# Antibody Fv variants against a cyanobacterial S1 motif protein

The target was an S1 motif domain-containing protein from Cyanobacteriota.

Target sequence (residues cited without a prefix): MSDLIQEMSDPFWNQVKSTYRLGELIHGKVEHHAPFGIFVDISDERVRGLVQITDFVDRGDMTPEMYPDIGSPIGAVVIGYIEDDRNQIWLSVKPSVLQKALVRLKISATSEQS

Starting Fv (heavy chain H: and light chain L:, each numbered sequentially): VH: QVQLVQSGAEVKKPGASVKVSCKASGYTFTRFVMHWVRQAPGQGLEWMGRIIPVLGDTKYAPRLQDRVTMTRDTSTSTVYMELSSLRSEDTAVYYCARPLDQNLQDSTSLAYWGQGTTVTVSS VL: DVVMTQSPLSLPVTLGQPASISCKSSQSLVDKYGNRLLNWFQQRPGQSPRRLILKVSKRSSGVPDRFSGSGSGTDFTLKISRVEAEDVGVYYCMQTEETPLTFGQGTRLEIK

Modelled complex:
Amino acid sequence: MSDLIQEMSDPFWNQVKSTYRLGELIHGKVEHHAPFGIFVDISDERVRGLVQITDFVDRGDMTPEMYPDIGSPIGAVVIGYIEDDRNQIWLSVKPSVLQKALVRLKISATSEQS
Amino acid sequence: QVQLVQSGAEVKKPGASVKVSCKASGYTFTRFVMHWVRQAPGQGLEWMGRIIPVLGDTKYAPRLQDRVTMTRDTSTSTVYMELSSLRSEDTAVYYCARPLDQNLQDSTSLAYWGQGTTVTVSS
Amino acid sequence: DVVMTQSPLSLPVTLGQPASISCKSSQSLVDKYGNRLLNWFQQRPGQSPRRLILKVSKRSSGVPDRFSGSGSGTDFTLKISRVEAEDVGVYYCMQTEETPLTFGQGTRLEIK
Repeated sequence: MSDLIQEMSDPFWNQVKSTYRLGELIHGKVEHHAPFGIFVDISDERVRGLVQITDFVDRGDMTPEMYPDIGSPIGAVVIGYIEDDRNQIWLSVKPSVLQKALVRLKISATSEQS
Repeated sequence: QVQLVQSGAEVKKPGASVKVSCKASGYTFTRFVMHWVRQAPGQGLEWMGRIIPVLGDTKYAPRLQDRVTMTRDTSTSTVYMELSSLRSEDTAVYYCARPLDQNLQDSTSLAYWGQGTTVTVSS
Repeated sequence: DVVMTQSPLSLPVTLGQPASISCKSSQSLVDKYGNRLLNWFQQRPGQSPRRLILKVSKRSSGVPDRFSGSGSGTDFTLKISRVEAEDVGVYYCMQTEETPLTFGQGTRLEIK
């Protein structure tokens, strides 16, 4: 079983999670390339965004040579939080994940008046 | 359920090499780092290094860097640790261990451990 | 390399009594975000190590609440409020602030 939630009363992470909700599309800029992925500046001194190499494509292989250029704007979906190792939020740019987030935005926009 | 199943015990002579395998199941192999840790009889734990399976990227403890090689086969979800120029001091139980989370950069939580592989180096 | 020093190395305890294990690092284990990068492991006789505690105080799933951790940037403590027979084994601290990852020497907990 998963033990991803070990401490539910951490004020720092509670605030981060309320700001960057799971499944939310957020925007930033590519900050840095590493073999394992890219760091994304999300204009927040508390945390960095990380898109891991495994979170770029639904099919096929991703390589570091294919990363978007440093300084490029990037939209990505919050898929998790790295509470246990570093102050990072996990992001995905998989087409399937982006599509799901965009559909949810459309549903939310049409239902706000209720 | 996460399982790490290691190869069987080995007896080697000084100067030989040993290659220990660790087969992973119950999770997506390429999304997690794999570490190796050893324990000499009656002694504590020593970190040997780690491999990032999706990249093949490795980092080794400086004390072992000249003698250890870690590899993987993504088609069989297996990591390997090879230790060369064996000495009697290399007699130990060798463990593979996986972190809890998918952080490829430097995840070190070591939540899941293999059953261990005893390597005995004797004349 | 970061040196981790545990004390005591041997800890005989009466069942039902508290136990305390100290771990000291040769340098601060605090990262730039304020995380204290110290973990605790338990190794029962004949078994693989098991992670008890992450980042000083966060218990792993299935670890009883009688286990607790505390500490500063260099001085850390694992406490067992009431020792049970199943707690026999060797306890290790491990730092993850830098590579190589390093463990304390271990503290062997025994029942008197």

All structures and binding effects here were computed rather than measured, and they may be mistaken.

1. H:T108K put a lysine into CDR-H3, in place of a threonine that only grazed target D85. In this binder, the substitution was predicted to reduce binding sharply. The variant could not be placed on the target with confidence, so there were no new contacts to inspect. A lysine near an aspartate looks attractive, but the loop may have needed the compact, branched threonine to hold its shape. The starting design remained the current lead.

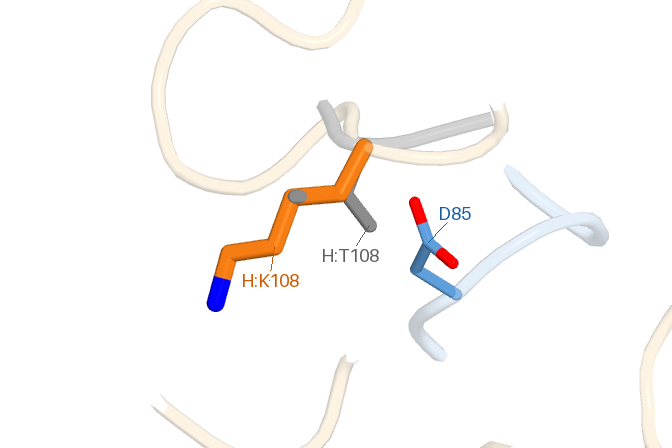
H:T108K beside target D85, with the old side chain in gray, the new one in orange and the target in blue. Dashes in these pictures mark polar contacts in a single prediction; the discussion ignores those that don't recur across predictions.

2. H:L104P changed a CDR-H3 leucine that lay against target Q52 and hydrogen-bonded to it through the backbone. The modelled interface afterwards was plausibly much less stable, and the leucine stayed. No reliable pose emerged. Proline has no amide hydrogen and restricts the main chain, so it probably suited a position that binds through its backbone poorly.

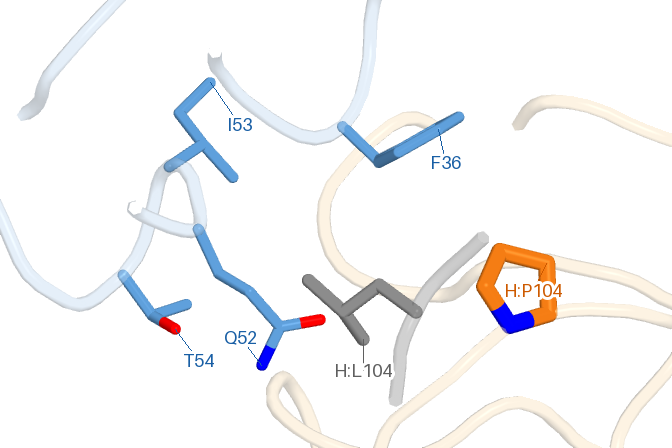
H:L104P laid onto the earlier design's pose, with target F36, Q52, I53 and T54.

3. L:R59Y replaced a CDR-L2 arginine that had no consistent contact with the target. The predicted effect on binding was essentially nil. The tyrosine brushed target L4, I5 and Q6, and elsewhere H:D101 no longer sat close to the like charge of target D85. These changes were apparently too marginal to matter, and the current lead was unchanged.

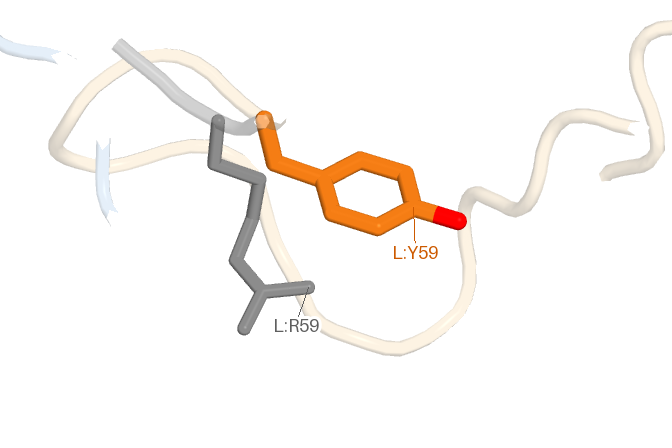
L:R59Y, with no target residue near enough to be drawn.

4. L:R59S put a small polar residue in place of the same arginine. It did not appreciably alter predicted binding and was not kept. The serine made only glancing contact with target D3. With arginine, tyrosine and serine all performing alike, this position seemed to lie outside the working interface.

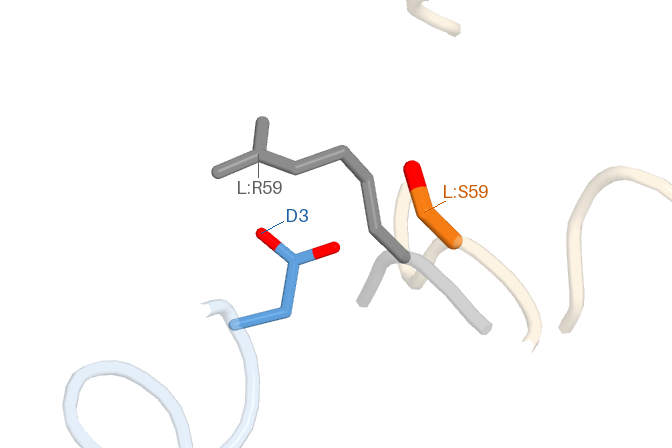
L:R59S shown with target D3.

5. L:Y33D exchanged a CDR-L1 tyrosine resting on target N87 for an aspartate. The computed interface was plausibly as stable as before, and the current lead stood. The pose did shift, leaving the aspartate just within reach of target D85 and N87. H:N103 lost its contact with target I82, and L:L54 its contact with target D84. L:D31 came near target D85 as H:D101 moved away, perhaps trading one repulsion for another, but the contacts did not explain why the lost packing cost so little.

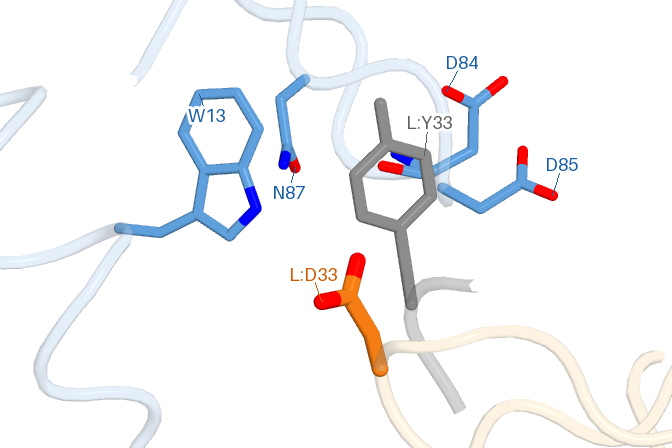
L:Y33D with the old binder laid onto the new pose, showing target W13, D84, D85 and N87.

6. H:Q102A shortened a CDR-H3 glutamine that leaned on target W90 and made a backbone hydrogen bond to target Q52. For binding, the prediction was neutral, and the glutamine was retained. Alanine preserved both interactions, although L:L54 came off target D84. The outer part of the glutamine side chain therefore seemed to contribute little.

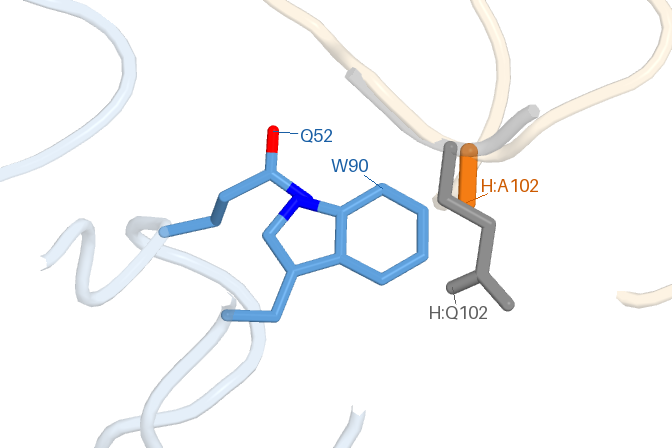
H:Q102A with target Q52 and W90.

7. H:D101E added a methylene to a CDR-H3 aspartate that touched target W90 and sat near the like charges of target D84 and D85. In this Fv, the substitution boosted predicted binding, and the variant became the current lead. The glutamate lay against target I82 and D84 and hydrogen-bonded to the backbone of E83 and D84. It was still close to the negative charge of D84, so the gain probably came from a longer reach and better fit along this loop.

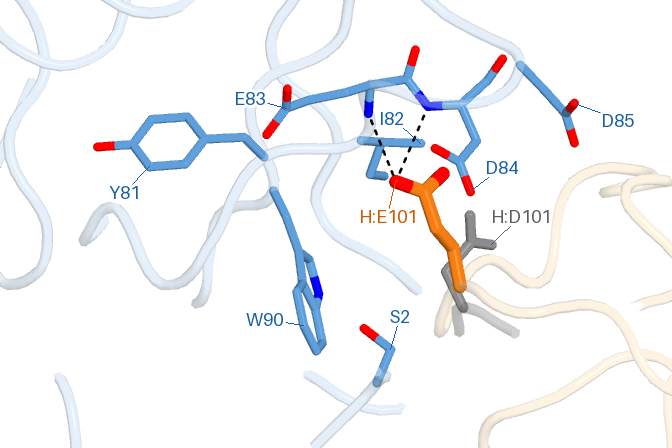
H:D101E among target Y81, I82, E83, D84, D85 and W90.

8. H:Q105K, made on that new lead, replaced a CDR-H3 glutamine that contacted target F36 and R86 and hydrogen-bonded to Q88. The resulting interface was predicted to be far less stable, and the substitution was dropped. There was no trustworthy pose to examine. Lysine cannot accept a hydrogen bond as an amide can, and it would have brought a positive charge near target R86; either could have contributed.

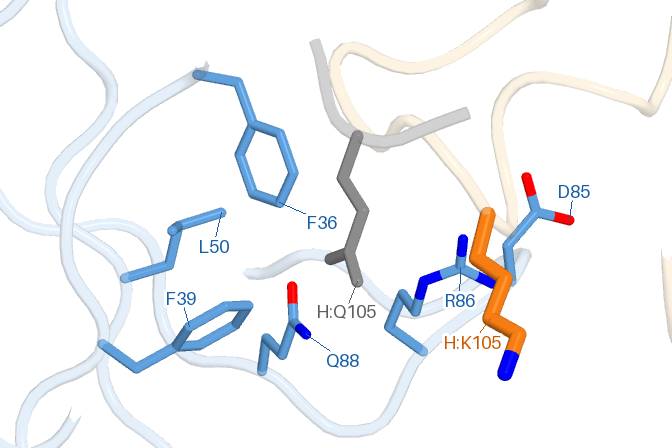
H:Q105K superposed on the earlier design's pose, with target F36, F39, L50, D85, R86 and Q88.

9. L:L37H introduced a histidine in CDR-L1, where leucine made only a faint contact with target D85. The prediction for binding was strongly unfavorable, so the current lead kept its leucine. The complex could not be modelled with confidence, and so slight an original contact hardly accounted for the loss. A rigid, polar ring may have fitted badly among the antibody's own loops.

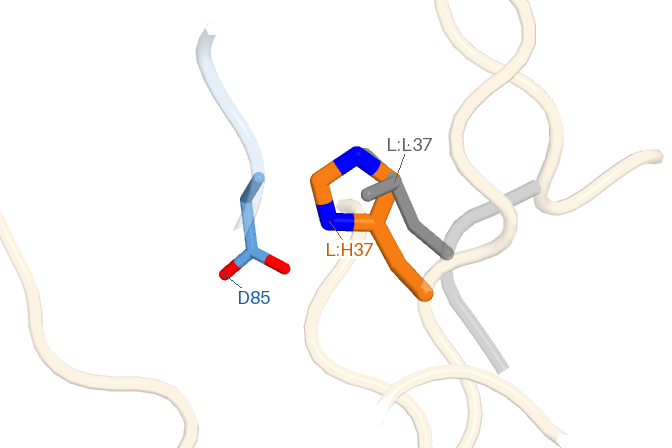
L:L37H next to target D85.

10. L:Y33S removed the CDR-L1 aromatic ring, which in the current lead lay against target R46 and N87. In this background, the substitution greatly reduced predicted binding and was not carried forward. Serine found no steady partner, the pose shifted, and H:E101 lost both its packing with target I82 and its hydrogen bonds to the E83 and D84 backbone. Aspartate had been tolerated here in trial 5, before H:D101E. The tyrosine may have steadied a pose that the glutamate needed, although the two trials differed in both replacement and background.

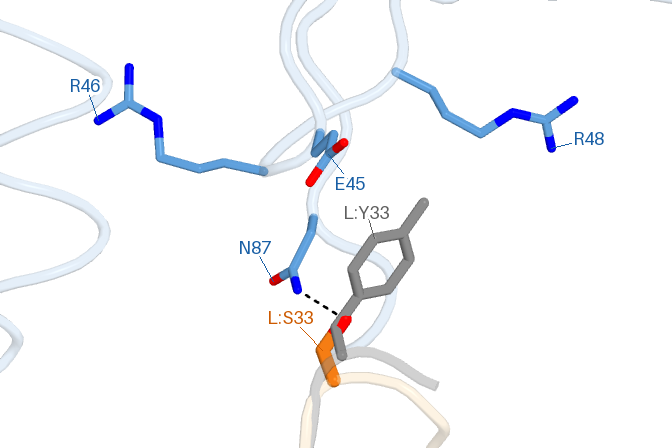
L:Y33S with target E45, R46, R48 and N87.

11. H:D106P placed a proline in CDR-H3, at an aspartate that only skimmed target R86. The modelled interface was plausibly more stable, and the current lead became H:D101E/H:D106P. The proline ring settled against target F36. H:L100 gained contact with target D84 and H:N103 a hydrogen bond to D85, while H:E101 drew near the like charge of target E83. L:Y33 lost its packing with target N87, as did L:K55 with D84. Proline probably helped by covering an aromatic surface, stiffening the loop and removing a negative charge near an acidic stretch of the target.

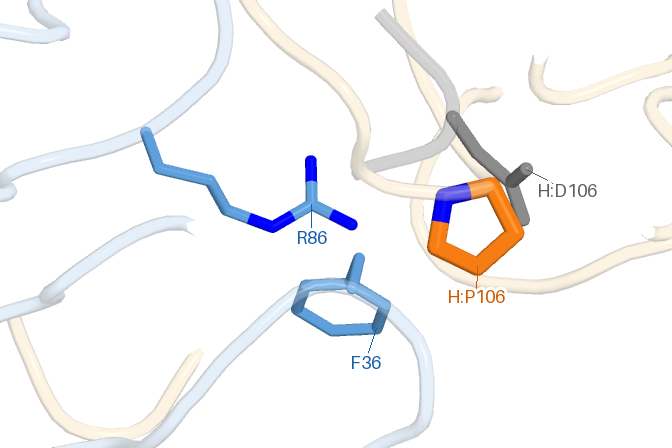
H:D106P with target F36 and R86.

12. H:Q105W put an indole in place of the glutamine, which now touched target F36 and L50 and still hydrogen-bonded to Q88. The expected effect on binding was unfavorable, and the current lead was retained. Tryptophan spread across target F36, F39, R86 and Q88, and the L:E97 backbone gained a hydrogen bond to R86, but the bond to Q88 was gone. Together with the lysine result, this suggested that the site favored glutamine's size and neutral amide over added bulk or charge.

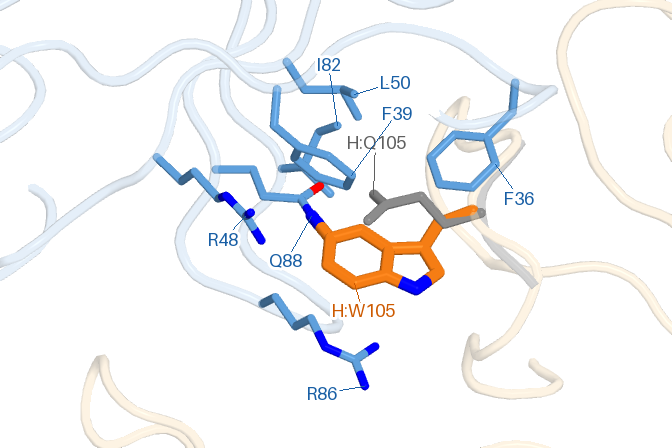
H:Q105W among target F36, F39, R48, L50, I82, R86 and Q88.

13. H:L100R replaced a CDR-H3 leucine that rested against target D84. In this binder, the substitution boosted computed binding, and it joined the current lead. Arginine kept the packing and added a salt bridge to D84, while the L:E97 backbone picked up a hydrogen bond to target R86. Its aliphatic stem presumably did the leucine's job, and its guanidinium supplied a countercharge in a region crowded with carboxylates.

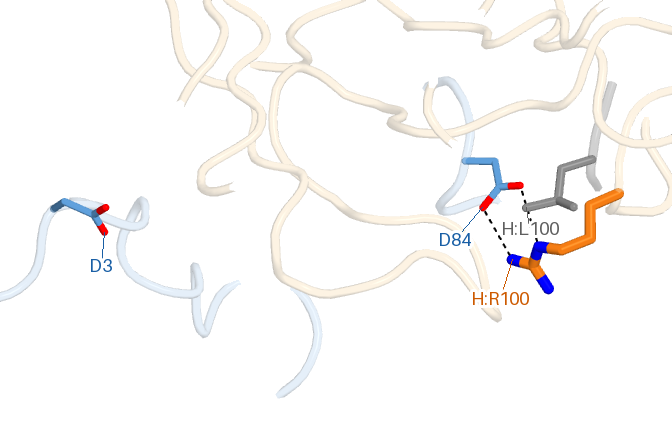
H:L100R with target D3 and D84.

14. H:Q102A was tried again in this later background, where the glutamine still contacted target W90 and bonded to Q52 through its backbone. The predicted interface was about as stable as before, and the current lead did not change. Alanine again kept both interactions. Elsewhere, H:R31 gained a salt bridge to target D55, and L:N35 lost a hydrogen bond to the backbone of target N87. The same result in two backgrounds argued that the main chain and beta carbon did most of the work here.

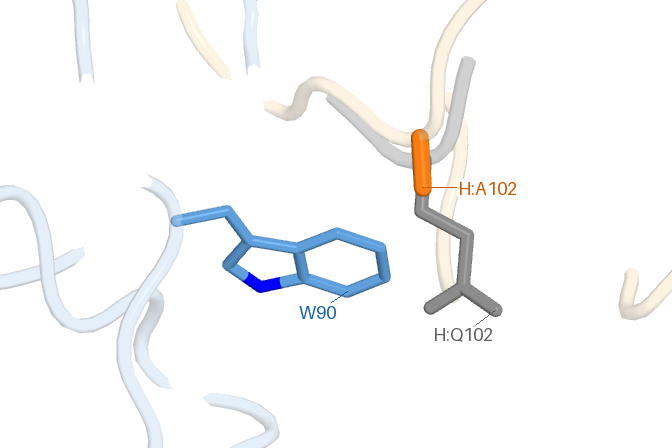
H:Q102A beside target W90.

15. L:L37T put a threonine at the CDR-L1 leucine, which by now sat against target D85 and R86. The prediction was for no real effect on binding, and the leucine stayed. Threonine touched those residues only lightly, and L:N35 switched a hydrogen bond from the backbone of target N87 to that of D85. A smaller side chain seemed easier to accommodate than the histidine ring, although histidine had been tested on an earlier lead.

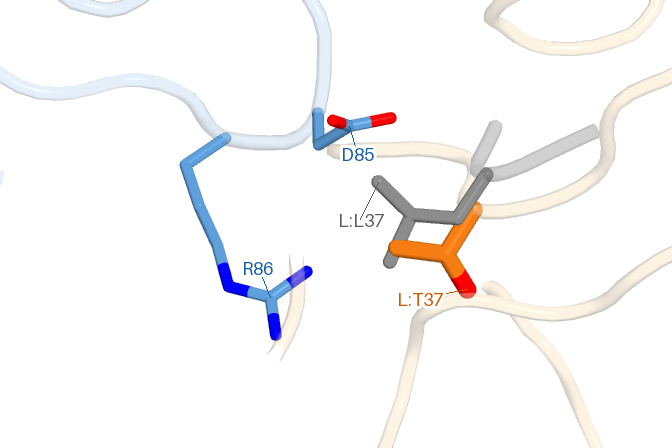
L:L37T with target D85 and R86.

16. H:E101N substituted a shorter, neutral amide for the glutamate, which lay along target I82, E83 and D84, bonded to the backbone of the latter two, and sat near the negative charges of E83, D84 and D85. In this Fv, the change was predicted to reduce binding severely, and it was not kept. Asparagine made only a hydrogen bond to target D84. H:L104 gained contact with target F36, but H:Q105, L:Y33 and L:N35 came away from target L50, R48 and R86, respectively. Both aspartate and asparagine had ranked below glutamate, so reach probably mattered more than relief of charge repulsion.

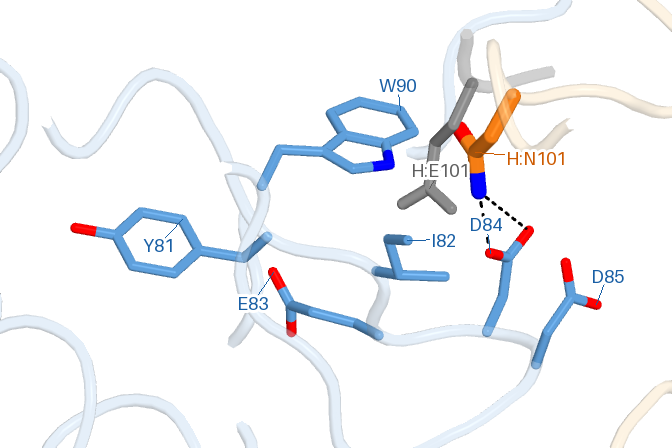
H:E101N alongside target Y81, I82, E83, D84, D85 and W90.

The best design of the series was H:L100R/H:D101E/H:D106P, the lead from trial 13. It had a confidently modelled interface and ranked far above the starting Fv in predicted binding.

Final sequence: VH: QVQLVQSGAEVKKPGASVKVSCKASGYTFTRFVMHWVRQAPGQGLEWMGRIIPVLGDTKYAPRLQDRVTMTRDTSTSTVYMELSSLRSEDTAVYYCARPREQNLQPSTSLAYWGQGTTVTVSS VL: DVVMTQSPLSLPVTLGQPASISCKSSQSLVDKYGNRLLNWFQQRPGQSPRRLILKVSKRSSGVPDRFSGSGSGTDFTLKISRVEAEDVGVYYCMQTEETPLTFGQGTRLEIK

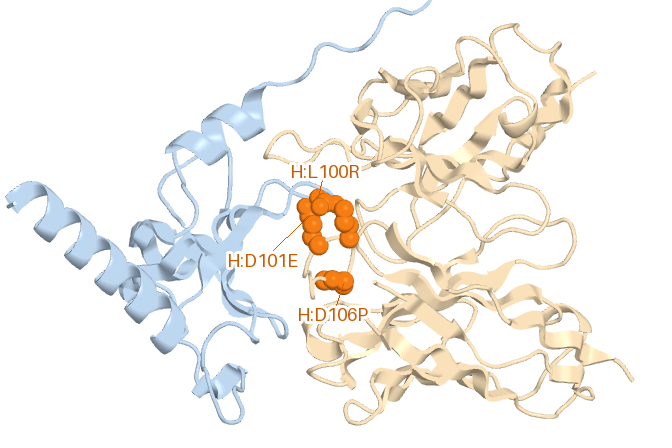
The whole final complex, with the target in pale blue, the binder in pale orange and the H:L100R/H:D101E/H:D106P side chains as orange spheres.

The predictions favored a binder whose CDR-H3 fitted closely along target I82 to R86 while also covering F36, Q52 and W90. At the acidic loop, they preferred the long cation H:R100, paired with target D84, and the reach of H:E101 to the target backbone. Near target F36, they preferred the nonpolar ring of H:P106 and the neutral amide of H:Q105, bonded to target Q88. The main chain of H:Q102 and H:L104 held target Q52, and alanine served about as well at the first of these.

The light chain supported this arrangement. The aromatic L:Y33 lay along target E45 to R48, L:N35 and L:L37 met target D85 to N87, and L:R51 formed another salt bridge to target D84, although L:N35 and L:R51 were never varied. L:R59 was indifferent to the replacements tried.

The predictions argued against proline at H:L104, lysine at H:T108, lysine or tryptophan at H:Q105, histidine at L:L37, a shorter side chain at H:E101 and, with that glutamate present, serine at L:Y33. Positive charge and proline were each favored only at a particular site: the charge where it formed a salt bridge while preserving packing, and the proline where it met an aromatic ring without displacing a backbone hydrogen bond to the target.